Substitutions in a minibinder against a YbaK domain protein

Target, a bacterial YbaK/aminoacyl-tRNA synthetase-associated domain-containing protein: MDETTKFNSNDAVISELNNLEVEYEIMPCDPELADTANFCAHYGISPEDSANAILVVGKSDPKIFALCLLLATHRLDVNGAVRKKLGSKKASFASGDETESITGMIVGGVTPFGLPESLPIWIDKAVMERNLIIVGGGSRDQKIKINPNALLSLRDVEIIEDLAKIPEDS

Starting binder, 65 residues: EEEDDYDELVEAMKKLVRQMLKNGTSVEDMVSVMKKLLEKIDDEYMAYILYQQFYFFLQRLLRRQ

Predicted starting complex, target first:
């Protein structure tokens, strides 16, 4: 392992979790299986209890970023709710490079914990309705299992009723 | 214009999955086709999310059988 000055997103994640003084579980996982679909299939986790943290960007100048947390079974309303909340004419997912630059985390490891204070966090209401959720752990080799009420202790958090939509089956 | 619309890609993916199911395509073949199509997407985050949408959409459709 490289022990030098790389972003220590795991340290920031763990420090914030400990400061919240809530029960949480670190779930080790194979980094090759960190993507939510693979993780759920391999570790027997219900997708309805898995949440994705996704960095979004408004295509203004300068760009405006926010982190969205939604259940893995849901579809983020990028062109509607996200775009409108960003106040931009166009919105999209941030690139992998933008995500790493802003959060210190790579795709498959992004989490709402340990983020820069300046980054807004928007949580789809359906996440708060679960008894427990599994989210990224700041790196691809771990996930966090936690009661979603812990999210309410984060700075600059908003719960949004229709940030994500339940996908249609037909 | 230059950037693919996420919503359009999701709907195109759903249409493709429905067509492959109608044609009797095996689950293994559907996964293989989708992985190959998503390899052509340069945006790592877009590809990651589209695969997730495909996988759970397929799983929901298969539960109905």
């Amino acid at each position: 392992m490289d022990e030098t000055t790389k972003f220590n997103s795991n340290d920031a994640v763990i420090s914030e979790l400990n400061n919240l003084e809530v029960e949480y579980e670190i779930m080790p996982c194979d980094p090759e299986l960190a993507d939510t679909a693979n993780f759920c299939a391999h570790y027997g986790i219900s997708p309805e209890d898995s949440a994705n943290a996704i960095l979004v960007v408004g295509k203004s100048d300068p760009k405006i970023f926010a982190l969205c947390l939604l259940l893995a079974t849901h579809r983020l309303d990028v062109n509607g709710a996200v775009r409108k909340k960003l106040g931009s004419k166009k919105a999209s997912f941030a690139s992998g490079d933008e995500t790493e630059s802003i959060t210190g985390m790579i795709v498959g490891g992004v989490t709402p914990f340990g983020l820069p204070e300046s980054l807004p966090i928007w949580i789809d209401k359906a996440v708060m309705e679960r008894n427990l959720i599994i989210v990224g752990g700041g790196s691809r080799d771990q996930k966090i299992k936690i009661n979603p009420n812990a999210l309410l202790s984060l700075r600059d958090v908003e719960i949004i009723e229709d940030l994500a939509k339940i996908p249609e089956d037909s | 214009e230059e950037e693919d619309d996420y919503d359009e890609l999701v709907e195109a993916m759903k249409k493709l999955v429905r067509q492959m199911l109608k044609n009797g395509t095996s689950v293994e073949d559907m996964v293989s086709v989708m992985k190959k199509l998503l390899e052509k997407i340069d945006d790592e985050y877009m590809a990651y999310i589209l695969y997730q949408q495909f996988y759970f959409f397929l799983q929901r459709l298969l539960r109905r059988q």

The binder meets the site mainly through helix 3. Its Tyr45, Met46 and Ile49 cover a hydrophobic patch formed by target Ile54, Phe93 and Val107, while its Tyr48 and Gln52 face the more polar target Asp35, Thr36 and Asn52. The far end of this helix approaches the target's C-terminal tail, Pro167 to Ser170. Binder helix 1 lies alongside target Arg75 and Asn79.

All structures and effects here are computed rather than measured, each effect coming from a comparison of predicted interfaces. Every round starts from the best design so far, called the parent sequence.

Round 1 changes binder Asp43 to Asn. Next to the parent sequence, this variant is predicted to bind the target far better. In the loop just before helix 3, the aspartate only grazes target Ser95, whereas the asparagine hydrogen bonds to the backbone of target Phe93. The two side chains are nearly the same size, but an amide can donate a hydrogen bond and costs less to shield from water than a carboxylate, which probably suits this strand backbone. Binder Arg18 also stops packing against target Ser170. Asn43 is carried forward.

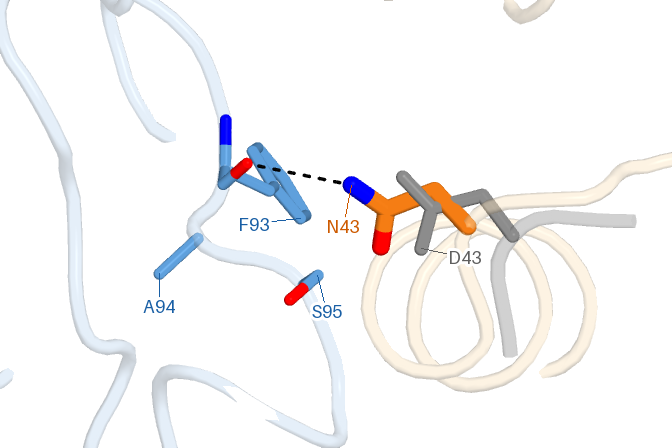
Binder Asp43 to Asn beside target Phe93, Ala94 and Ser95, with the old side chain in gray, the new one in orange and target residues in blue. Dashes in these pictures mark polar contacts in a single prediction; the text follows the consensus of the predictions, so the two can differ.

Round 2 changes binder Glu44 to Gln. Under this substitution, the predicted affinity stays about level. At the start of helix 3, the glutamate rests against target Val107, while the glutamine only brushes target Gly96. Neither the charge nor that packing appears to matter much, and the parent sequence keeps Glu44.

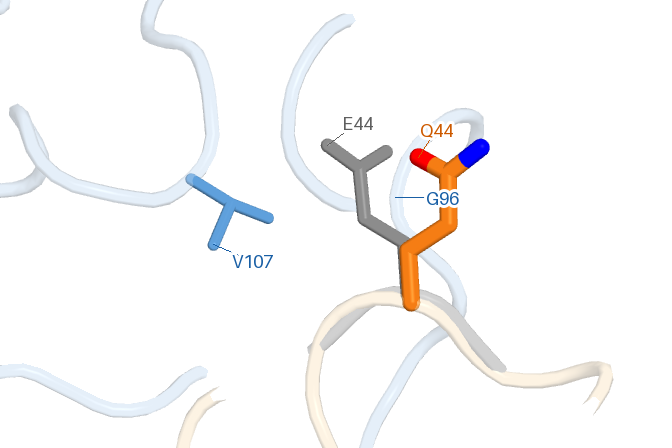
Binder Glu44 to Gln, with target Gly96 and Val107.

Round 3 changes binder Glu11 to Trp, which makes no clear difference to modelled binding. This helix 1 position loses its salt bridge with target Arg75, and the indole finds no lasting partner. Binder Lys14 trades its proximity to Arg75 for a salt bridge with target Glu168, while binder Asp7 comes near the like-charged target Asp77. These shifts may offset one another. The substitution is not kept.

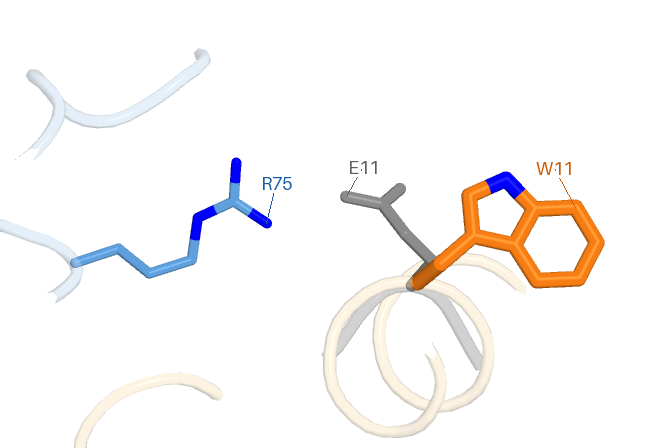
Binder Glu11 to Trp, with target Arg75.

Round 4 changes binder Glu2 to Asp. Introduced into the parent sequence, it leaves the predicted affinity essentially conserved. Neither acid holds a contact with the target from this spot in the N-terminal loop, which may be why length matters little. Elsewhere, binder Tyr6 comes off target Arg75 and binder Asp7 nears target Asp77. Glu2 stays.

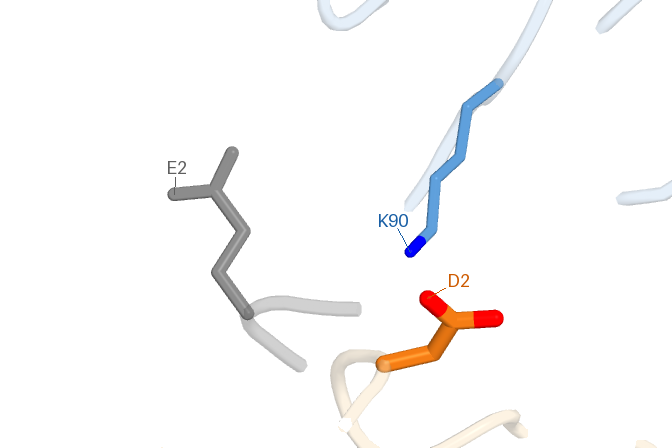
Binder Glu2 to Asp near target Lys90, with the old binder laid onto the new pose.

Round 5 changes binder Asp5 to His. The variant is predicted to bind about as well as the parent sequence. The aspartate, also in the N-terminal loop, hydrogen bonds to target Asn79. The histidine makes no stable contact, though neighbouring binder Asp4 settles against target Ser92. The lost bond seems either dispensable or compensated, and Asp5 is retained.

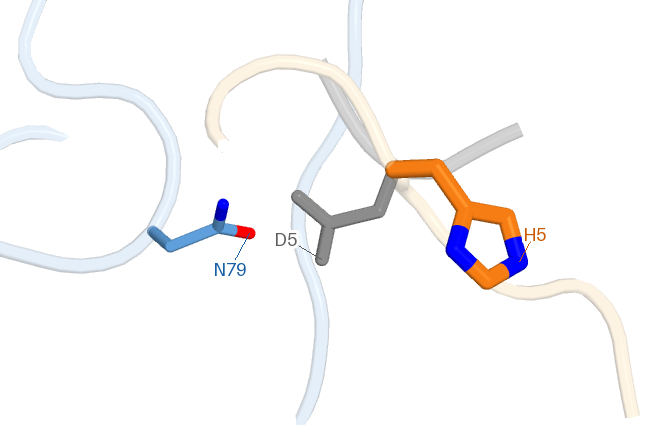
Binder Asp5 to His, with target Asn79.

Round 6 changes binder Glu3 to Asp, and the computed affinity hardly moves. The glutamate forms a salt bridge with target Lys59, which the shorter aspartate gives up for a glancing contact with target Lys90. An ion pair on a presumably mobile terminus may be worth little in competition with water. The parent sequence is unchanged.

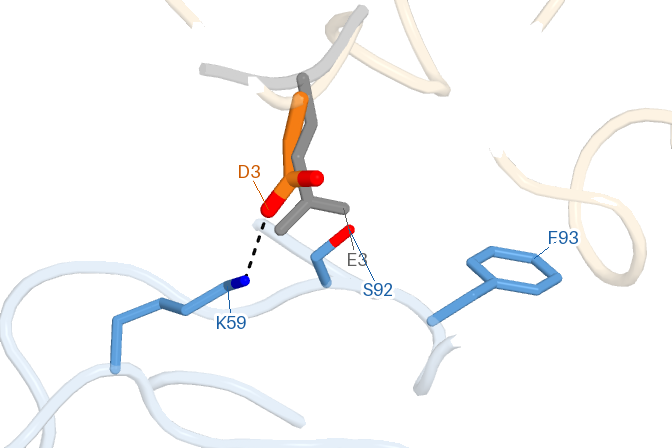
Binder Glu3 to Asp, with target Lys59, Ser92 and Phe93.

Round 7 changes binder Glu11 to Trp, Arg18 to Gln and Arg64 to Tyr. Together they make the binder, by prediction, bind much as before. Position 11 again loses its salt bridge with target Arg75. Arg18 in helix 1 and Arg64 in helix 3 hydrogen bond to the backbone of target Ser170 and Asp169, respectively; afterwards Gln18 only skims Ser170 and Tyr64 has no regular partner. Binder Lys14 moves away from Arg75, and binder Gln52 loses its bond to the backbone of target Ala72. The bonds to the tail appear to contribute little, and none of the substitutions is kept.

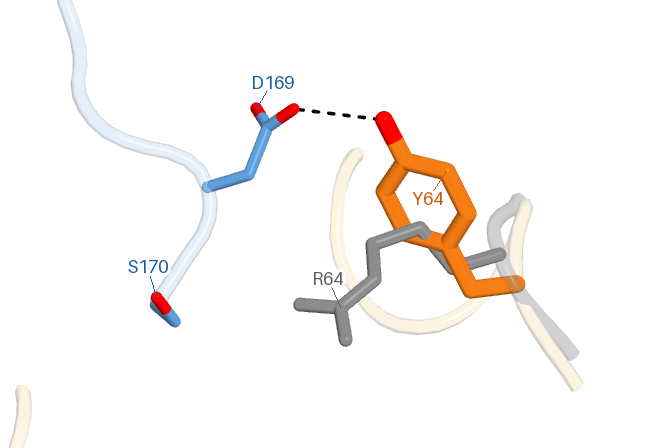
Binder Arg64 to Tyr, with target Asp169 and Ser170.

Round 8 introduces Leu61 to Gln into the binder, giving a predicted affinity that is roughly conserved. Late in helix 3, the leucine scarcely reaches target Ser170, while the glutamine hydrogen bonds to the backbone of target Asp169. Binder Asp7 also approaches target Asp77. A new bond to the tail brings no evident gain, perhaps because it merely replaces one to water. Leu61 stays.

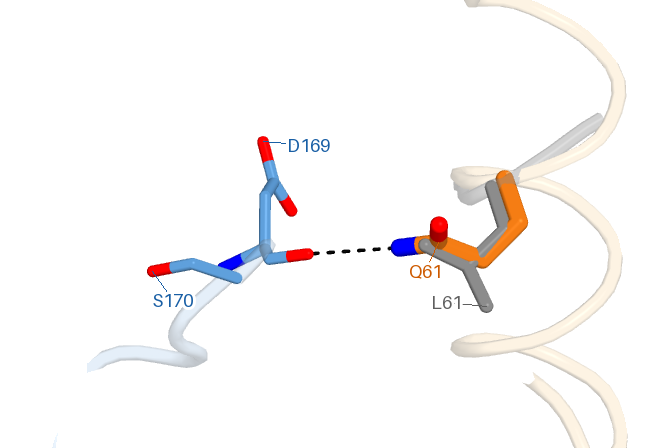
Binder Leu61 to Gln, with target Asp169 and Ser170.

Round 9 changes binder Glu11 to Ile. Next to the parent sequence, this variant is expected to bind about equally well. The salt bridge with target Arg75 disappears and the isoleucine does not engage the target. With no other contacts changing, this is cleaner evidence that the bridge is dispensable, possibly because binder Asp7 also pairs with Arg75. The substitution is set aside.

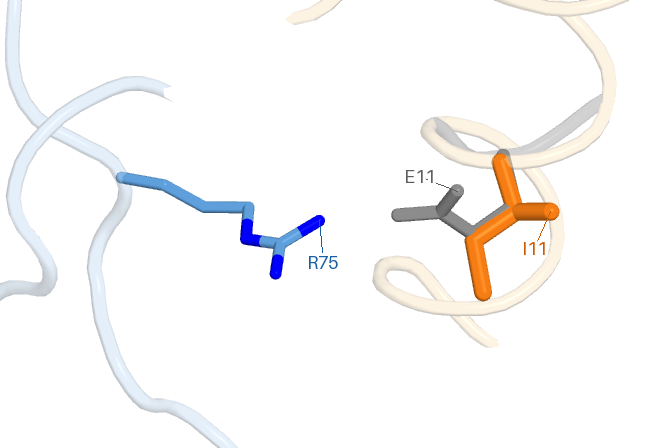
Binder Glu11 to Ile, with target Arg75.

Round 10 changes binder Phe57 to Tyr. Under this substitution, the modelled affinity holds about steady. Both rings lie against target Ser170 from helix 3, and the tyrosine adds a hydrogen bond to that residue's backbone. Meanwhile binder Gln52 loses its packing and hydrogen bond with target Ala72. The gain and loss may cancel, or both may be minor. Phe57 remains.

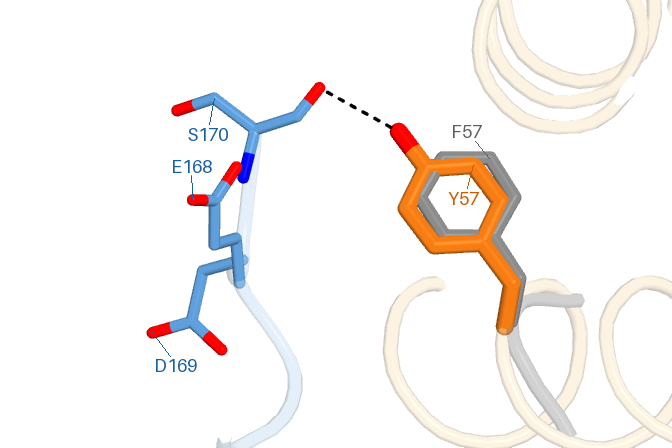
Binder Phe57 to Tyr, with target Glu168, Asp169 and Ser170.

Round 11 changes binder Tyr45 to Gln, which is predicted to make the binder bind better. Early in helix 3, the tyrosine sits among target Ile54, Phe93, Thr99, Val107 and Val110 and hydrogen bonds to the backbone of target Ala53. The glutamine still packs against Ile54, Phe93 and Val107, but bonds instead to target Thr99 and the backbone of target Leu55 and Ala94. This hydrophobic patch thus holds polar groups too, and a flexible amide with separate donor and acceptor atoms probably satisfies them better than a hydroxyl on a rigid ring. The gain comes although binder Gln52 loses its contacts with target Ala72. Gln45 joins Asn43 in the parent sequence.

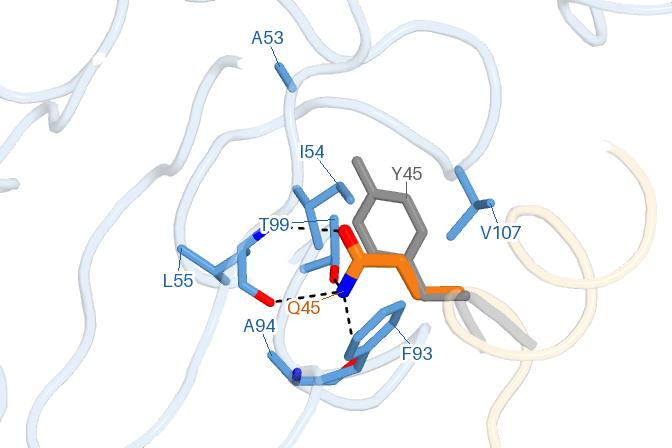
Binder Tyr45 to Gln, with target Ala53, Ile54, Leu55, Phe93, Ala94, Thr99 and Val107.

Round 12 introduces Arg18 to Leu into the binder, and the computed affinity is largely preserved. The hydrogen bond to the backbone of target Ser170 goes, and the leucine forms nothing lasting in its place. As in round 7, this link to the tail looks optional. Arg18 is retained.

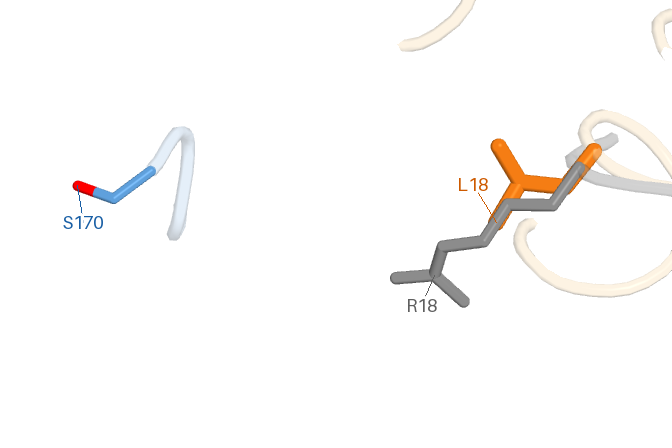
Binder Arg18 to Leu, with target Ser170.

Round 13 changes binder Glu11 to Ser. Compared with the parent sequence, the variant is predicted to bind similarly. The serine gives up the salt bridge with target Arg75 and has no steady partner, while binder Gln53 gains a hydrogen bond to the backbone of target Ala72. Aromatic, branched and small polar side chains all seem tolerated here. Glu11 stays.

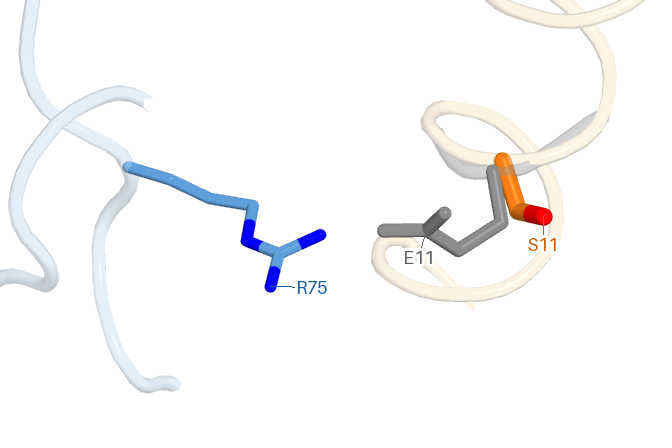
Binder Glu11 to Ser, with target Arg75.

Round 14 changes binder Glu44 to Gln, Tyr48 to Ser and Gln52 to Asp, all in helix 3. Under these substitutions, the predicted affinity moves upward. Position 44 shifts from target Val107 to Gly96. Tyr48 lies against target Asp35, Val107 and Gly108 and bonds to the backbone of target Thr36, whereas the much smaller serine hydrogen bonds to Asp35. At position 52, the aspartate keeps the packing against Thr36 and the bond to target Asn52, but exchanges a bond to Thr36 for one to the backbone of target Ala37. Binder Asn43 gains a bond to the backbone of target Ala94, and binder Asp7 a backbone hydrogen bond with target Arg75.

A short carboxylate is a good partner for a backbone NH near the start of a helix, where target Ala37 lies, and smaller side chains may let the binder seat more closely. Credit cannot go to any one substitution, although Gln44 alone is neutral in the earlier parent sequence of round 2. All three are carried forward.

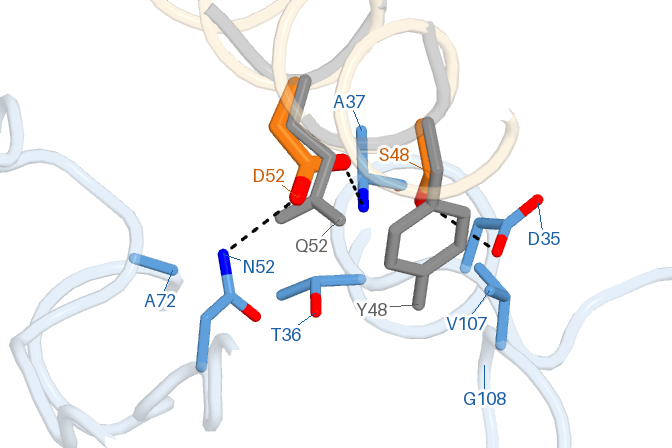
Binder Tyr48 to Ser and Gln52 to Asp, with target Asp35, Thr36, Ala37, Asn52, Ala72, Val107 and Gly108.

Round 15 changes binder Glu11 to Asp, Lys15 to Arg and Arg63 to Ala. The set makes no appreciable difference to predicted binding. Asp11 preserves the salt bridge with target Arg75, and positions 15 in helix 1 and 63 in helix 3 have no persistent target contact before or after. The backbone bond between binder Asp7 and Arg75 is lost, as is the packing of binder Phe57 against target Ser170, at no apparent cost. The parent sequence stands.

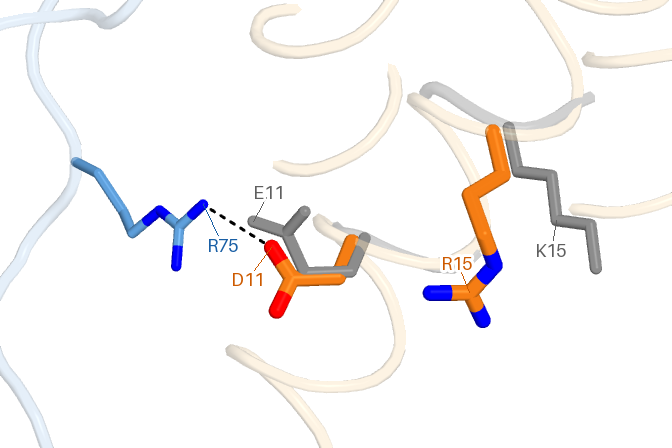
Binder Glu11 to Asp and Lys15 to Arg, with target Arg75.

Round 16 introduces Tyr55 to Phe into binder helix 3, giving an expected affinity close to that of the parent sequence. Either ring rests on target Ala37, and the phenylalanine also reaches target Ala41. The hydroxyl appears unnecessary against these small nonpolar side chains. Tyr55 is kept.

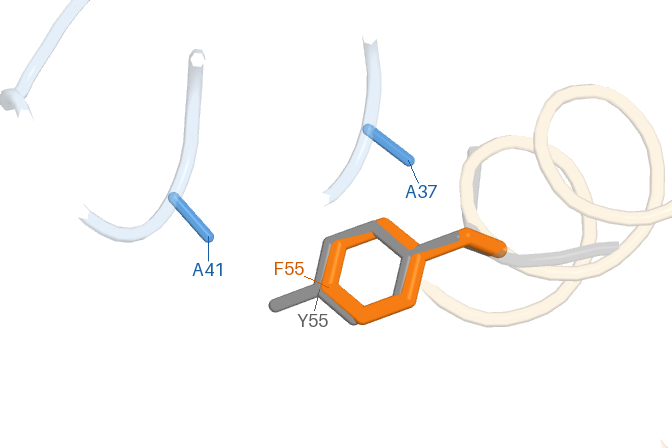
Binder Tyr55 to Phe, with target Ala37 and Ala41.

Round 17 changes binder Met46 to Ile. Next to the parent sequence, this variant is predicted to bind worse. Both residues pack against target Phe93, so the direct contact does not explain the drop. Elsewhere, binder Asp7 loses its bond to target Asn79 and binder Ile49 leaves target Asn52, while binder Gln44 meets target Val107 and binder Tyr51 bonds to target Asn38. A β-branched side chain may adapt to the ring less readily than flexible methionine and so nudge helix 3. Met46 stays.

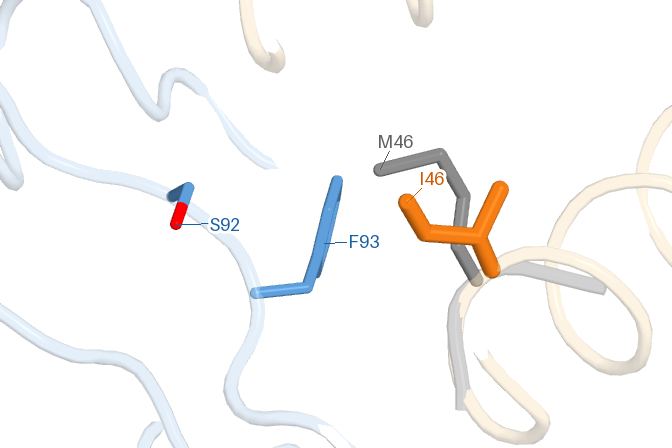
Binder Met46 to Ile, with target Ser92 and Phe93.

Round 18 changes binder Glu3 to Lys, Asp52 to Glu and Phe57 to Tyr. Under these substitutions, the modelled affinity moves downward. Lys3 loses the salt bridge with target Lys59, and Tyr57 leaves target Ser170 for a faint contact with target Asp169. Glu52 still bonds to target Asn52 and packs against target Thr36, but bonds to the side chain and backbone of Thr36 in place of the Ala37 backbone. Binder Asn43 also loses its bond to target Ala94, and binder Gln45 its packing against target Leu55 and bond to target Thr99. The longer acid may displace helix 3, but its effect cannot be separated from the charge reversal or the tyrosine. None is kept.

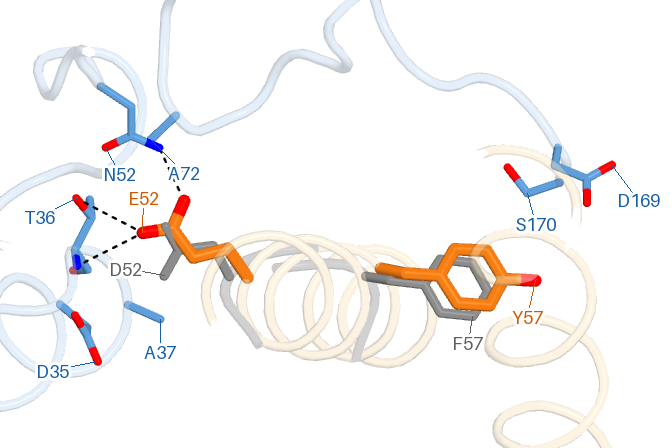
Binder Asp52 to Glu and Phe57 to Tyr, with target Asp35, Thr36, Ala37, Asn52, Ala72, Asp169 and Ser170.

The best design is that of round 14, carrying Asp43 to Asn, Glu44 to Gln, Tyr45 to Gln, Tyr48 to Ser and Gln52 to Asp. It is predicted to bind far better than the starting binder, and its interface is modelled with confidence.

Final sequence: EEEDDYDELVEAMKKLVRQMLKNGTSVEDMVSVMKKLLEKIDNQQMASILYDQFYFFLQRLLRRQ

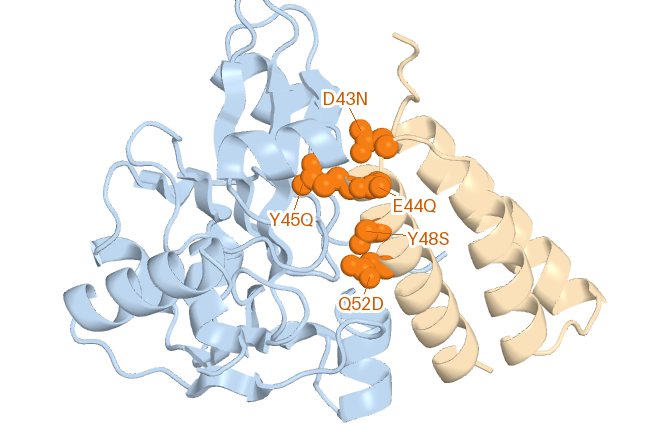
The whole final complex, with the target in pale blue, the binder in pale orange and the side chains that differ from the start as orange spheres.

Against this target, the predictions favor compact polar side chains that reach the target's backbone from helix 3 and the loop before it. The clearest preferences are Asn over Asp at binder position 43, beside target Phe93 and Ala94, and Gln over Tyr at 45, reaching target Leu55, Ala94 and Thr99. Binder Ser48 and Asp52, facing target Asp35 to Ala37, are favored as a set with Gln44. Nonpolar packing surrounds these bonds: binder Met46 on target Phe93, an aromatic ring at 55 on target Ala37, and binder Ile49 and Phe56. Those last two are untested, as is the pairing of binder Asp7 with target Arg75.

The predictions disfavor Ile at binder position 46 and the combination of Lys3, Glu52 and Tyr57. They are largely indifferent to the side chains tried at position 11, to the single substitutions in the N-terminal loop, and to hydrogen bonds gained or lost along the target's C-terminal tail.